# Refining a minibinder against an ArsR family regulator

The starting design was a 73-residue, three-helix minibinder set against an ArsR family transcriptional regulator from Nocardioidaceae. All structures and binding outcomes here were computed, not measured.

Target: MAYEALDCIGDPTRREILTLLRGGERSVRELTDELPVSQPAVSQHLKVLRGAGLVSSRTEGTRNLYRVDLDGLAGVRAWVDQFWDDALDSFVRYTEEKS

Starting design: SEEEEIKELKEKIVKLSEEKAEMLKKLGMNRLKPKVLKAKERVKTVKNFTKKELEDLYSQLEDLKDILKIFEN

A model of the two together, with the target as the first chain:
């Protein structure tokens, strides 16, 4: 659900993980090398992101490679676009009704 | 002056809306909506609101822009 995905990316570290994965598939170790958090913390963030449908993984040999889930991201994008438009329209209508 | 601050906030809101449109265009999502186009233009001339109400709108839109940055190339 897009709302659950939006709540998930309220965390700055999870947003940075998504930014890094947008540039290509990465392992937990590769993500940890670029983040100021421990590998167990990165693993936990990835679990949350995967549960929210924002990342998926595949096995390559002895490691998992993570990638952004395009359907999940498209859902968040669509929700944000709609919410933005509604907020702006609602504000304008509010001020006009008060005149 | 408060009047000058309100003018600047309106300009910032218009600018944020333009940045959103540009971000979505780069992602292939450039779909024009008549409702949004009208609301964006009408923000420039709205009256009968408090400065705080306008600041709250700006803050909300800025948060949404930060989320959209995840998708920016």
């Amino acid at each position: 659900m897009a709302y659950e995905a939006l709540d998930c990316i309220g965390d700055p570290t999870r947003r940075e993980i998504l930014t890094l994965l947008r540039g290509g598939e990465r392992s937990v170790r590769e993500l940890t090398d670029e983040l100021p958090v421990s590998q167990p913390a990165v693993s936990q963030h990835l679990k949350v992101l995967r549960g929210a449908g924002l990342v998926s993984s595949r096995t390559e040999g002895t490691r998992n490679l993570y990638r952004v889930d395009l359907d999940g991201l498209a859902g968040v994008r669509a929700w944000v676009d709609q919410f933005w438009d509604d907020a702006l329209d609602s504000f304008v209508r509010y001020t006009e009704e008060k005149s | 002056s408060e009047e000058e601050e309100i003018k600047e906030l309106k300009e910032k809101i218009v600018k944020l809306s333009e940045e959103k449109a540009e971000m979505l265009k780069k992602l292939g999502m450039n779909r024009l909506k008549p409702k949004v186009l009208k609301a964006k233009e009408r923000v420039k001339t709205v009256k009968n609101f408090t400065k705080k109400e306008l600041e709250d709108l700006y803050s909300q839109l800025e948060d949404l822009k930060d989320i959209l940055k995840i998708f920016e190339n």

The binder lay along the target's C-terminal helix, with nonpolar side chains against target W84, L88 and F91 and lysines paired with target D81 and D85. Its tail reached target R15, L18 and R22. Each variant was built from and compared with the working design, the best so far.

## 1. Positions 68 and 73

With L to V at position 68 and N to M at 73, the variant was predicted to bind far worse. Binder L68 had rested on target V80 and W84, which the shorter valine may have struggled to reach; N73 had only grazed target R22. No reliable pose emerged to confirm this.

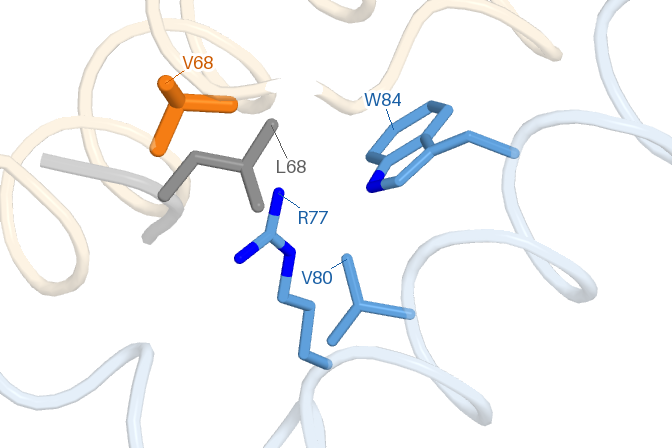
L to V at 68 near target V80 and W84, with the old side chain gray, the new orange and target residues blue. The close-ups each come from a single predicted structure, whose polar contacts are dashed; a bond that most other predictions lack is treated as absent in the text.

## 2. Positions 47 and 64

Changing K to S at position 47 and L to V at 64 also made predicted binding far worse. Binder K47 had been peripheral, whereas L64 lay against target V80, F83 and W84. Lost reach at 64 was plausible, though the complex could not be modelled confidently.

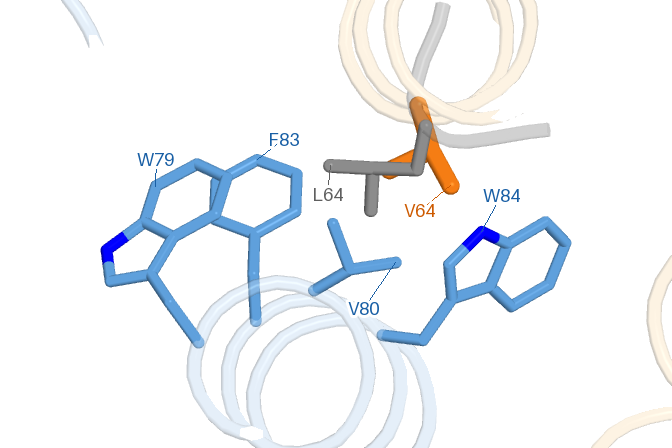
L to V at 64 beside target V80, F83 and W84.

## 3. Positions 20 and 47

K to R at position 20, with K to D at 47, was predicted to bind worse. Binder K20 had formed salt bridges with target D81 and D85. Arginine kept the positive charge, and without a trustworthy pose the decline went unexplained.

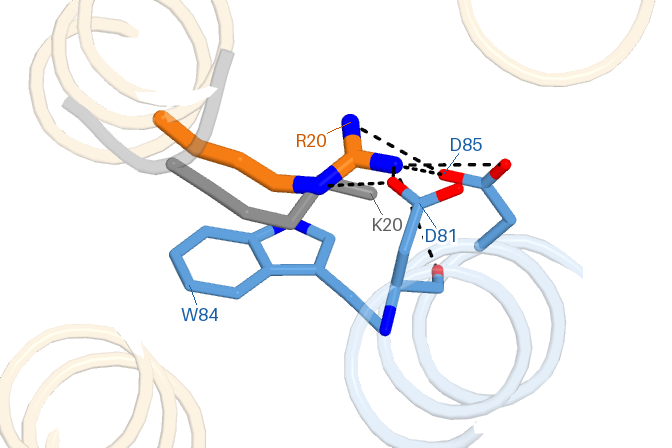
K to R at 20 near target D81, W84 and D85.

## 4. Positions 20, 61 and 64

This variant combined K to S at position 20, L to R at 61 and L to Y at 64, and was predicted to bind worse. All three original side chains had touched target W84. Charge or bulk may have disturbed that nonpolar patch, but the pose was uncertain.

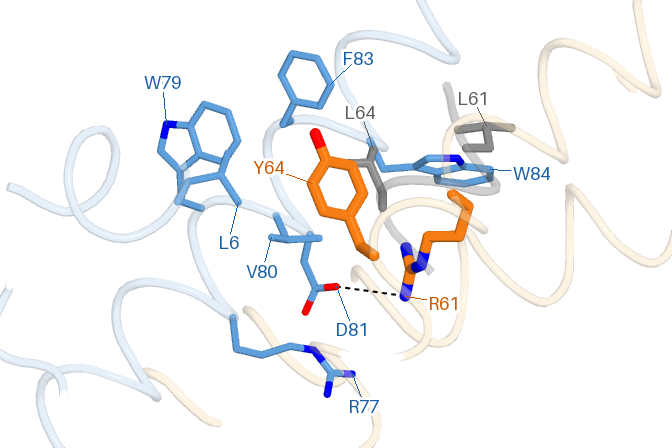
L to R at 61 and L to Y at 64 around target V80, F83 and W84.

## 5. Positions 57 and 72

L to W at position 57 and E to D at 72 were together predicted to bind better, giving a new working design. Leucine had contacted only target F91; the broad tryptophan ring spanned W84, L88 and F91. Binder D72 made a backbone hydrogen bond to target R22, which E72 had merely brushed.

The pose also shifted: binder K20 left target D81 and W84, while binder R31 paired with D81. Wider nonpolar coverage probably helped, although neither mutation was tested alone.

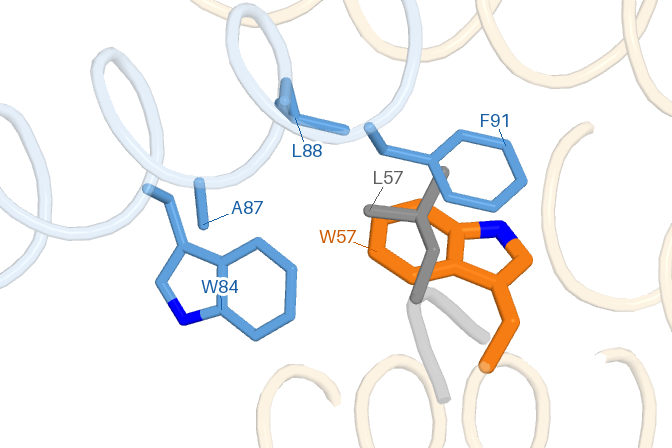
L to W at 57 against target W84, L88 and F91.

## 6. Positions 42, 46 and 70

Predicted binding was far worse with R to N at position 42, V to N at 46 and I to L at 70. Binder R42 had hydrogen-bonded to target T95 and S99, V46 had hardly touched T95, and I70 had nestled against target R15, L18 and L73. With no dependable pose, the cause stayed open.

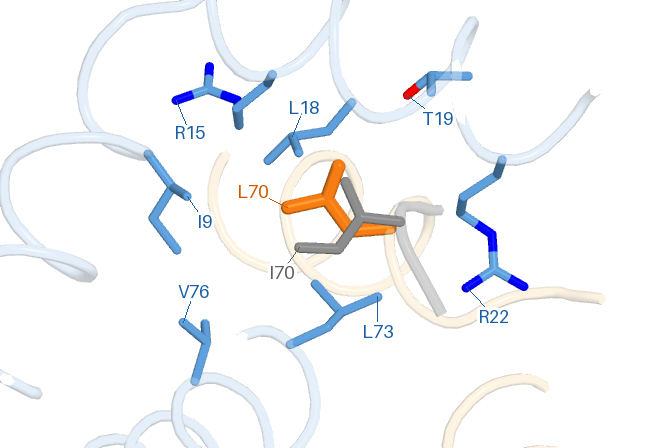
I to L at 70 among target R15, L18 and L73.

## 7. Positions 20, 60 and 64

A variant carrying K to I at position 20, Q to Y at 60 and L to M at 64 was predicted to bind better and became the working design. Glutamine had skimmed target W84, whereas tyrosine lay against both W84 and A87. Flexible M64 kept leucine's contact with W84, and position 20 had no stable target contact before or after.

Binder I67 and L68 also settled onto W84, while W57 left it. This repacking may explain the gain.

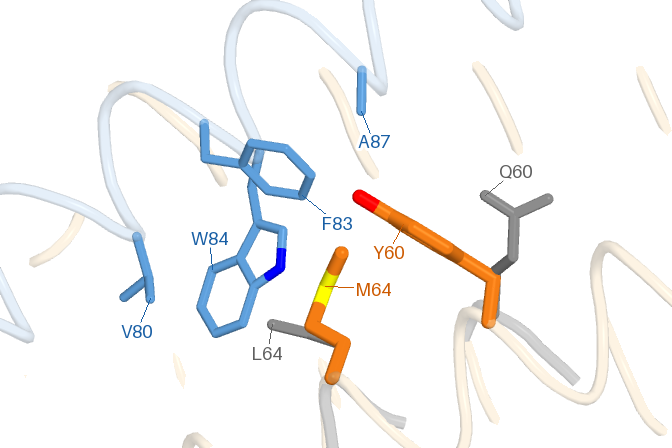
Q to Y at 60 and L to M at 64 beside target W84 and A87.

## 8. Positions 31 and 49

R to K at position 31 and F to M at 49 left predicted binding about the same, so neither was kept. Lysine lost arginine's salt bridges to target D81 and D85. Methionine still covered target F91 and K98, trading T95 for Y94, which suggested that a long nonpolar chain could replace the ring.

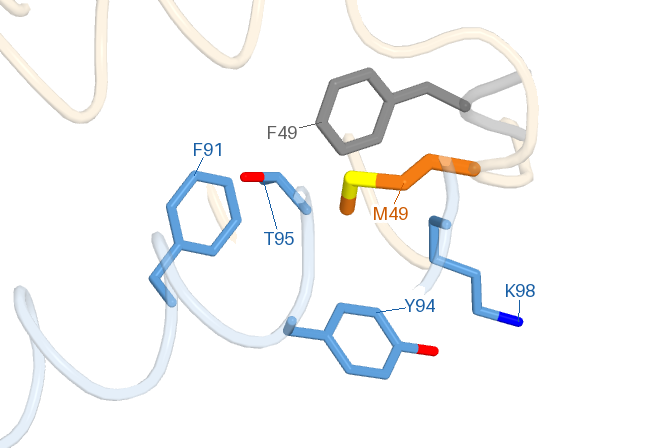
F to M at 49 near target F91, Y94 and K98.

## 9. Positions 49 and 73

With F to D at position 49 and N to W at 73, the design was predicted to bind worse. The short, charged aspartate gave up phenylalanine's contacts with target F91, T95 and K98. Tryptophan exchanged a hydrogen bond to target R22 for packing against target R22, V68 and L73, apparently too little compensation.

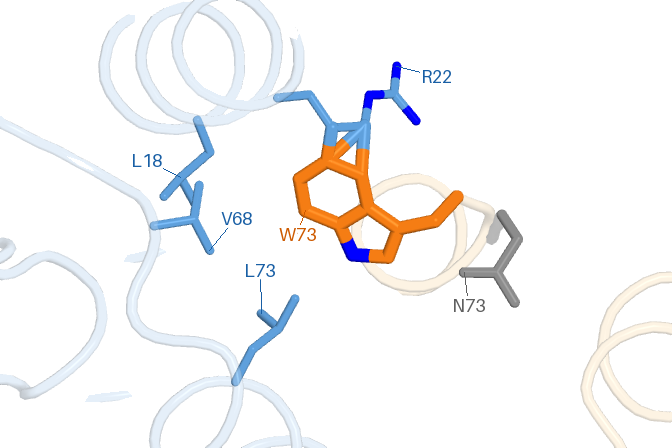
N to W at 73 beside target R22, V68 and L73.

## 10. Positions 35 and 38

K to E at position 35 and K to M at 38 gave worse predicted binding. Binder K35 had bridged target D85 and D89; glutamate lost these pairings and put negative charge beside D85. Since M38 retained lysine's contact with target V92, the charge reversal was the likelier cause.

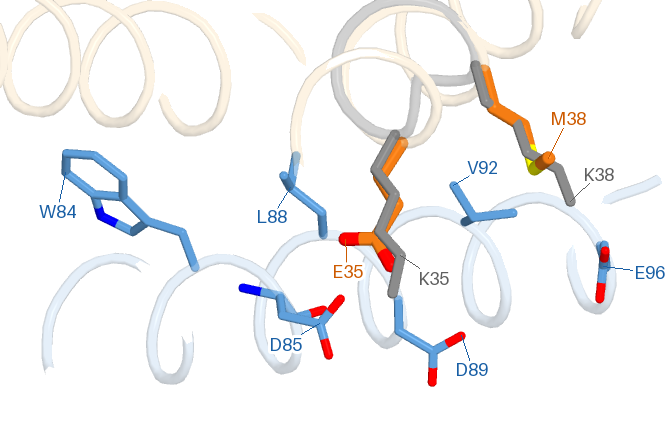
K to E at 35 and K to M at 38 facing target D85, D89 and V92.

## 11. Positions 27, 42 and 73

L to V at position 27, R to W at 42 and N to D at 73 were predicted to bind about as well as the working design, which stayed unchanged. Binder V27 preserved a backbone hydrogen bond to target R77. W42 lost arginine's hydrogen bonds but lay across target V92, T95 and E96, and D73 turned a hydrogen bond to target R22 into a salt bridge. Gains and losses may have cancelled.

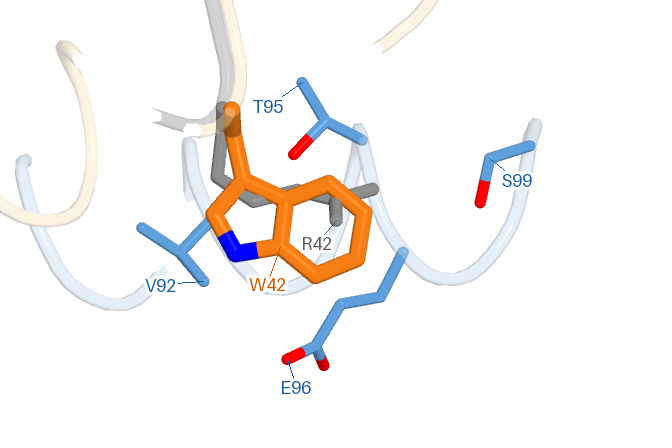
R to W at 42 over target V92, T95 and E96.

## 12. Positions 31 and 32

Pairing R to K at position 31 with L to Q at 32 was predicted to bind worse. Lysine kept the salt bridge to target D85 but not D81. Glutamine hydrogen-bonded to D81 and touched target L88, yet lost leucine's packing on D81, W84 and D85. Since K31 had been tolerated in variant 8, suspicion fell on the polar residue at 32.

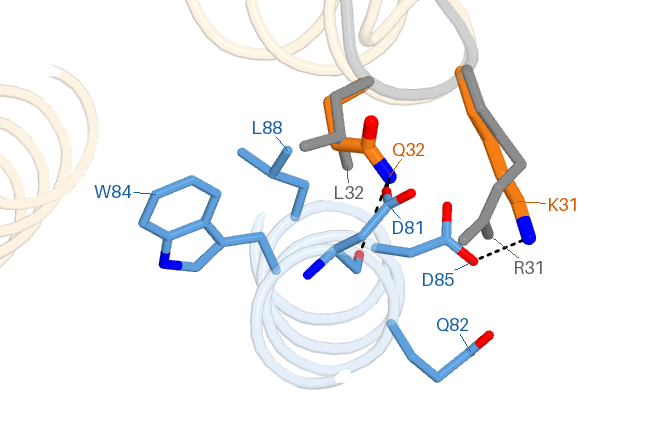
R to K at 31 and L to Q at 32 near target D81, W84 and D85.

## 13. Positions 70 and 72

After I to V at position 70 and D to P at 72, the variant was predicted to bind better and took over as the working design. Valine stayed on target R15 and L18 but released L73. Proline met target L70, and the backbone hydrogen bond to target R22 passed from binder position 72 to K69. Proline's rigidity may have steadied the tail, though the pair was only tested together.

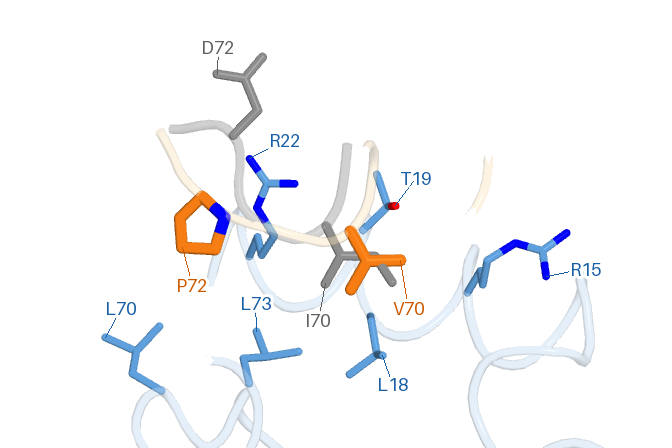
I to V at 70 and D to P at 72 near target R15, L18, R22 and L70.

## 14. Positions 32, 39 and 67

L to F at position 32, A to P at 39 and I to V at 67 were predicted to bind far worse. Binder L32 and I67 had contacted target W84, and A39 target F91. Proline could have distorted the second helix, but no credible pose was available to check.

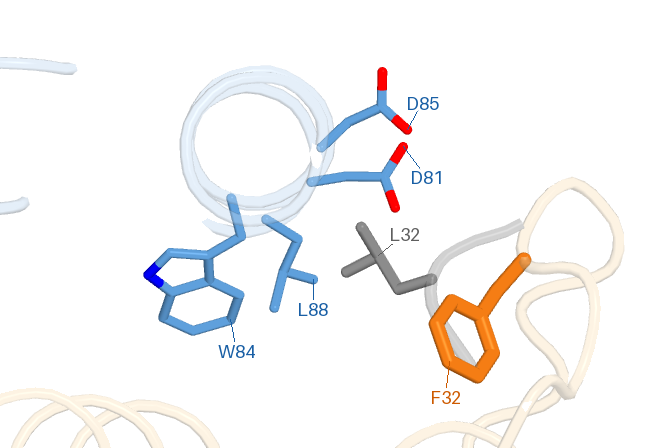
L to F at 32, overlaid on the earlier design's pose, near target D81, W84 and D85.

## 15. Positions 29 and 49

Predicted binding became worse with M to F at position 29 and F to T at 49. Binder F29 added target V80 to methionine's contacts with R77 and D81. Threonine, however, only grazed target Y94 and left F91, again suggesting that 49 needed a large nonpolar side chain.

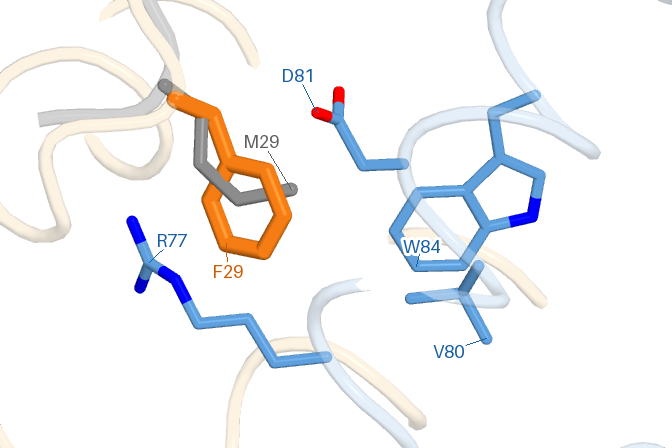
M to F at 29 against target R77, V80 and D81.

## 16. Positions 35 and 68

The variant with K to R at position 35 and L to N at 68 was predicted to bind far worse. Arginine preserved the salt bridges to target D85 and D89. Asparagine largely withdrew from target W84, and binder D66 lost its salt bridge to target R15. Together with variant 1, this pointed to L68 as important.

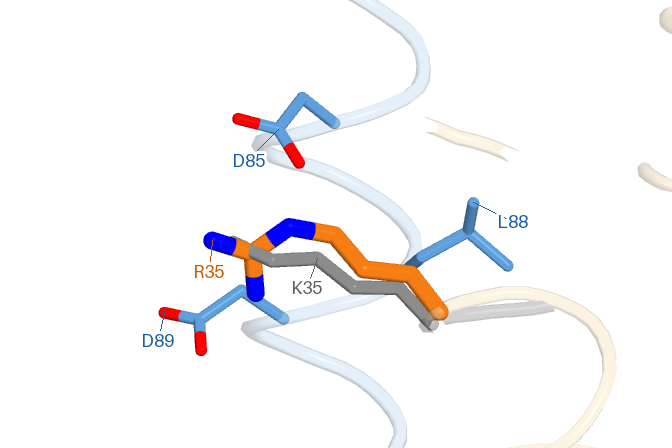
K to R at 35 beside target D85, L88 and D89.

## 17. Positions 49 and 53

F to H at position 49 and E to P at 53 were predicted to bind worse. The more polar histidine left target F91 and scarcely reached Y94. Proline still touched Y94 but could not supply glutamate's hydrogen bond to it or salt bridge to target K98. Either loss could have contributed.

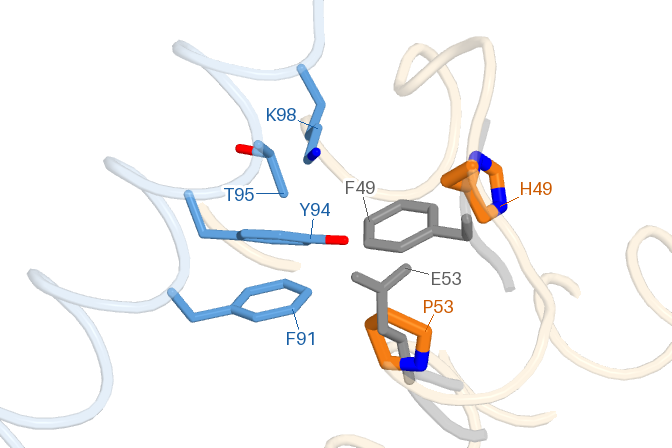
F to H at 49 and E to P at 53 near target F91, Y94 and K98.

## What the predictions favor

Variant 13 was the best overall, predicted to bind far better than the start, with a confidently modelled interface. It carried the mutations of variants 5, 7 and 13: I20, W57, Y60, M64, V70 and P72.

Final design: SEEEEIKELKEKIVKLSEEIAEMLKKLGMNRLKPKVLKAKERVKTVKNFTKKELEDWYSYLEDMKDILKVFPN

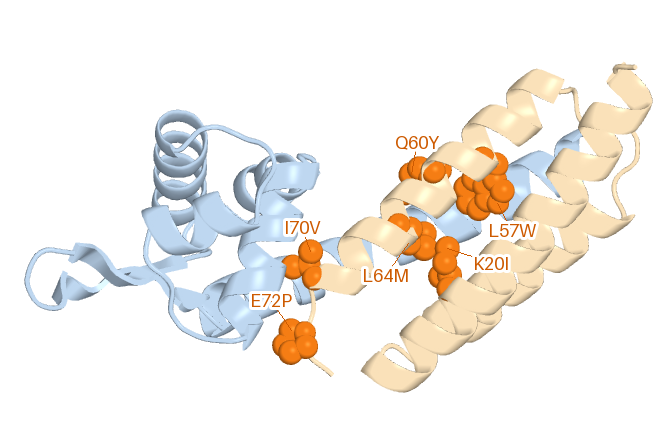
The final complex, with the target pale blue, the binder pale orange and side chains differing from the start as orange spheres.

Mutations always came in groups, so individual preferences remain inferences. The predictions favored broad nonpolar coverage of the target's C-terminal helix: binder L32, Y60, M64, I67 and L68 around target W84, aromatic W57 over L88 and F91, and phenylalanine or methionine at 49 against F91.

Around that core, they favored positive residues at binder 31 and 35 facing target D81, D85 and D89, and glutamate at 53 facing target Y94 and K98. Binder 42 accommodated large side chains, arginine or tryptophan, over target V92 and T95. At the tail, compact V70 and P72 suited target R15, L18 and L70.

The predictions argued against shortening binder L68, placing small or polar residues at 49, making 32 polar, putting negative charge at 35, and introducing proline at helical positions 39 and 53.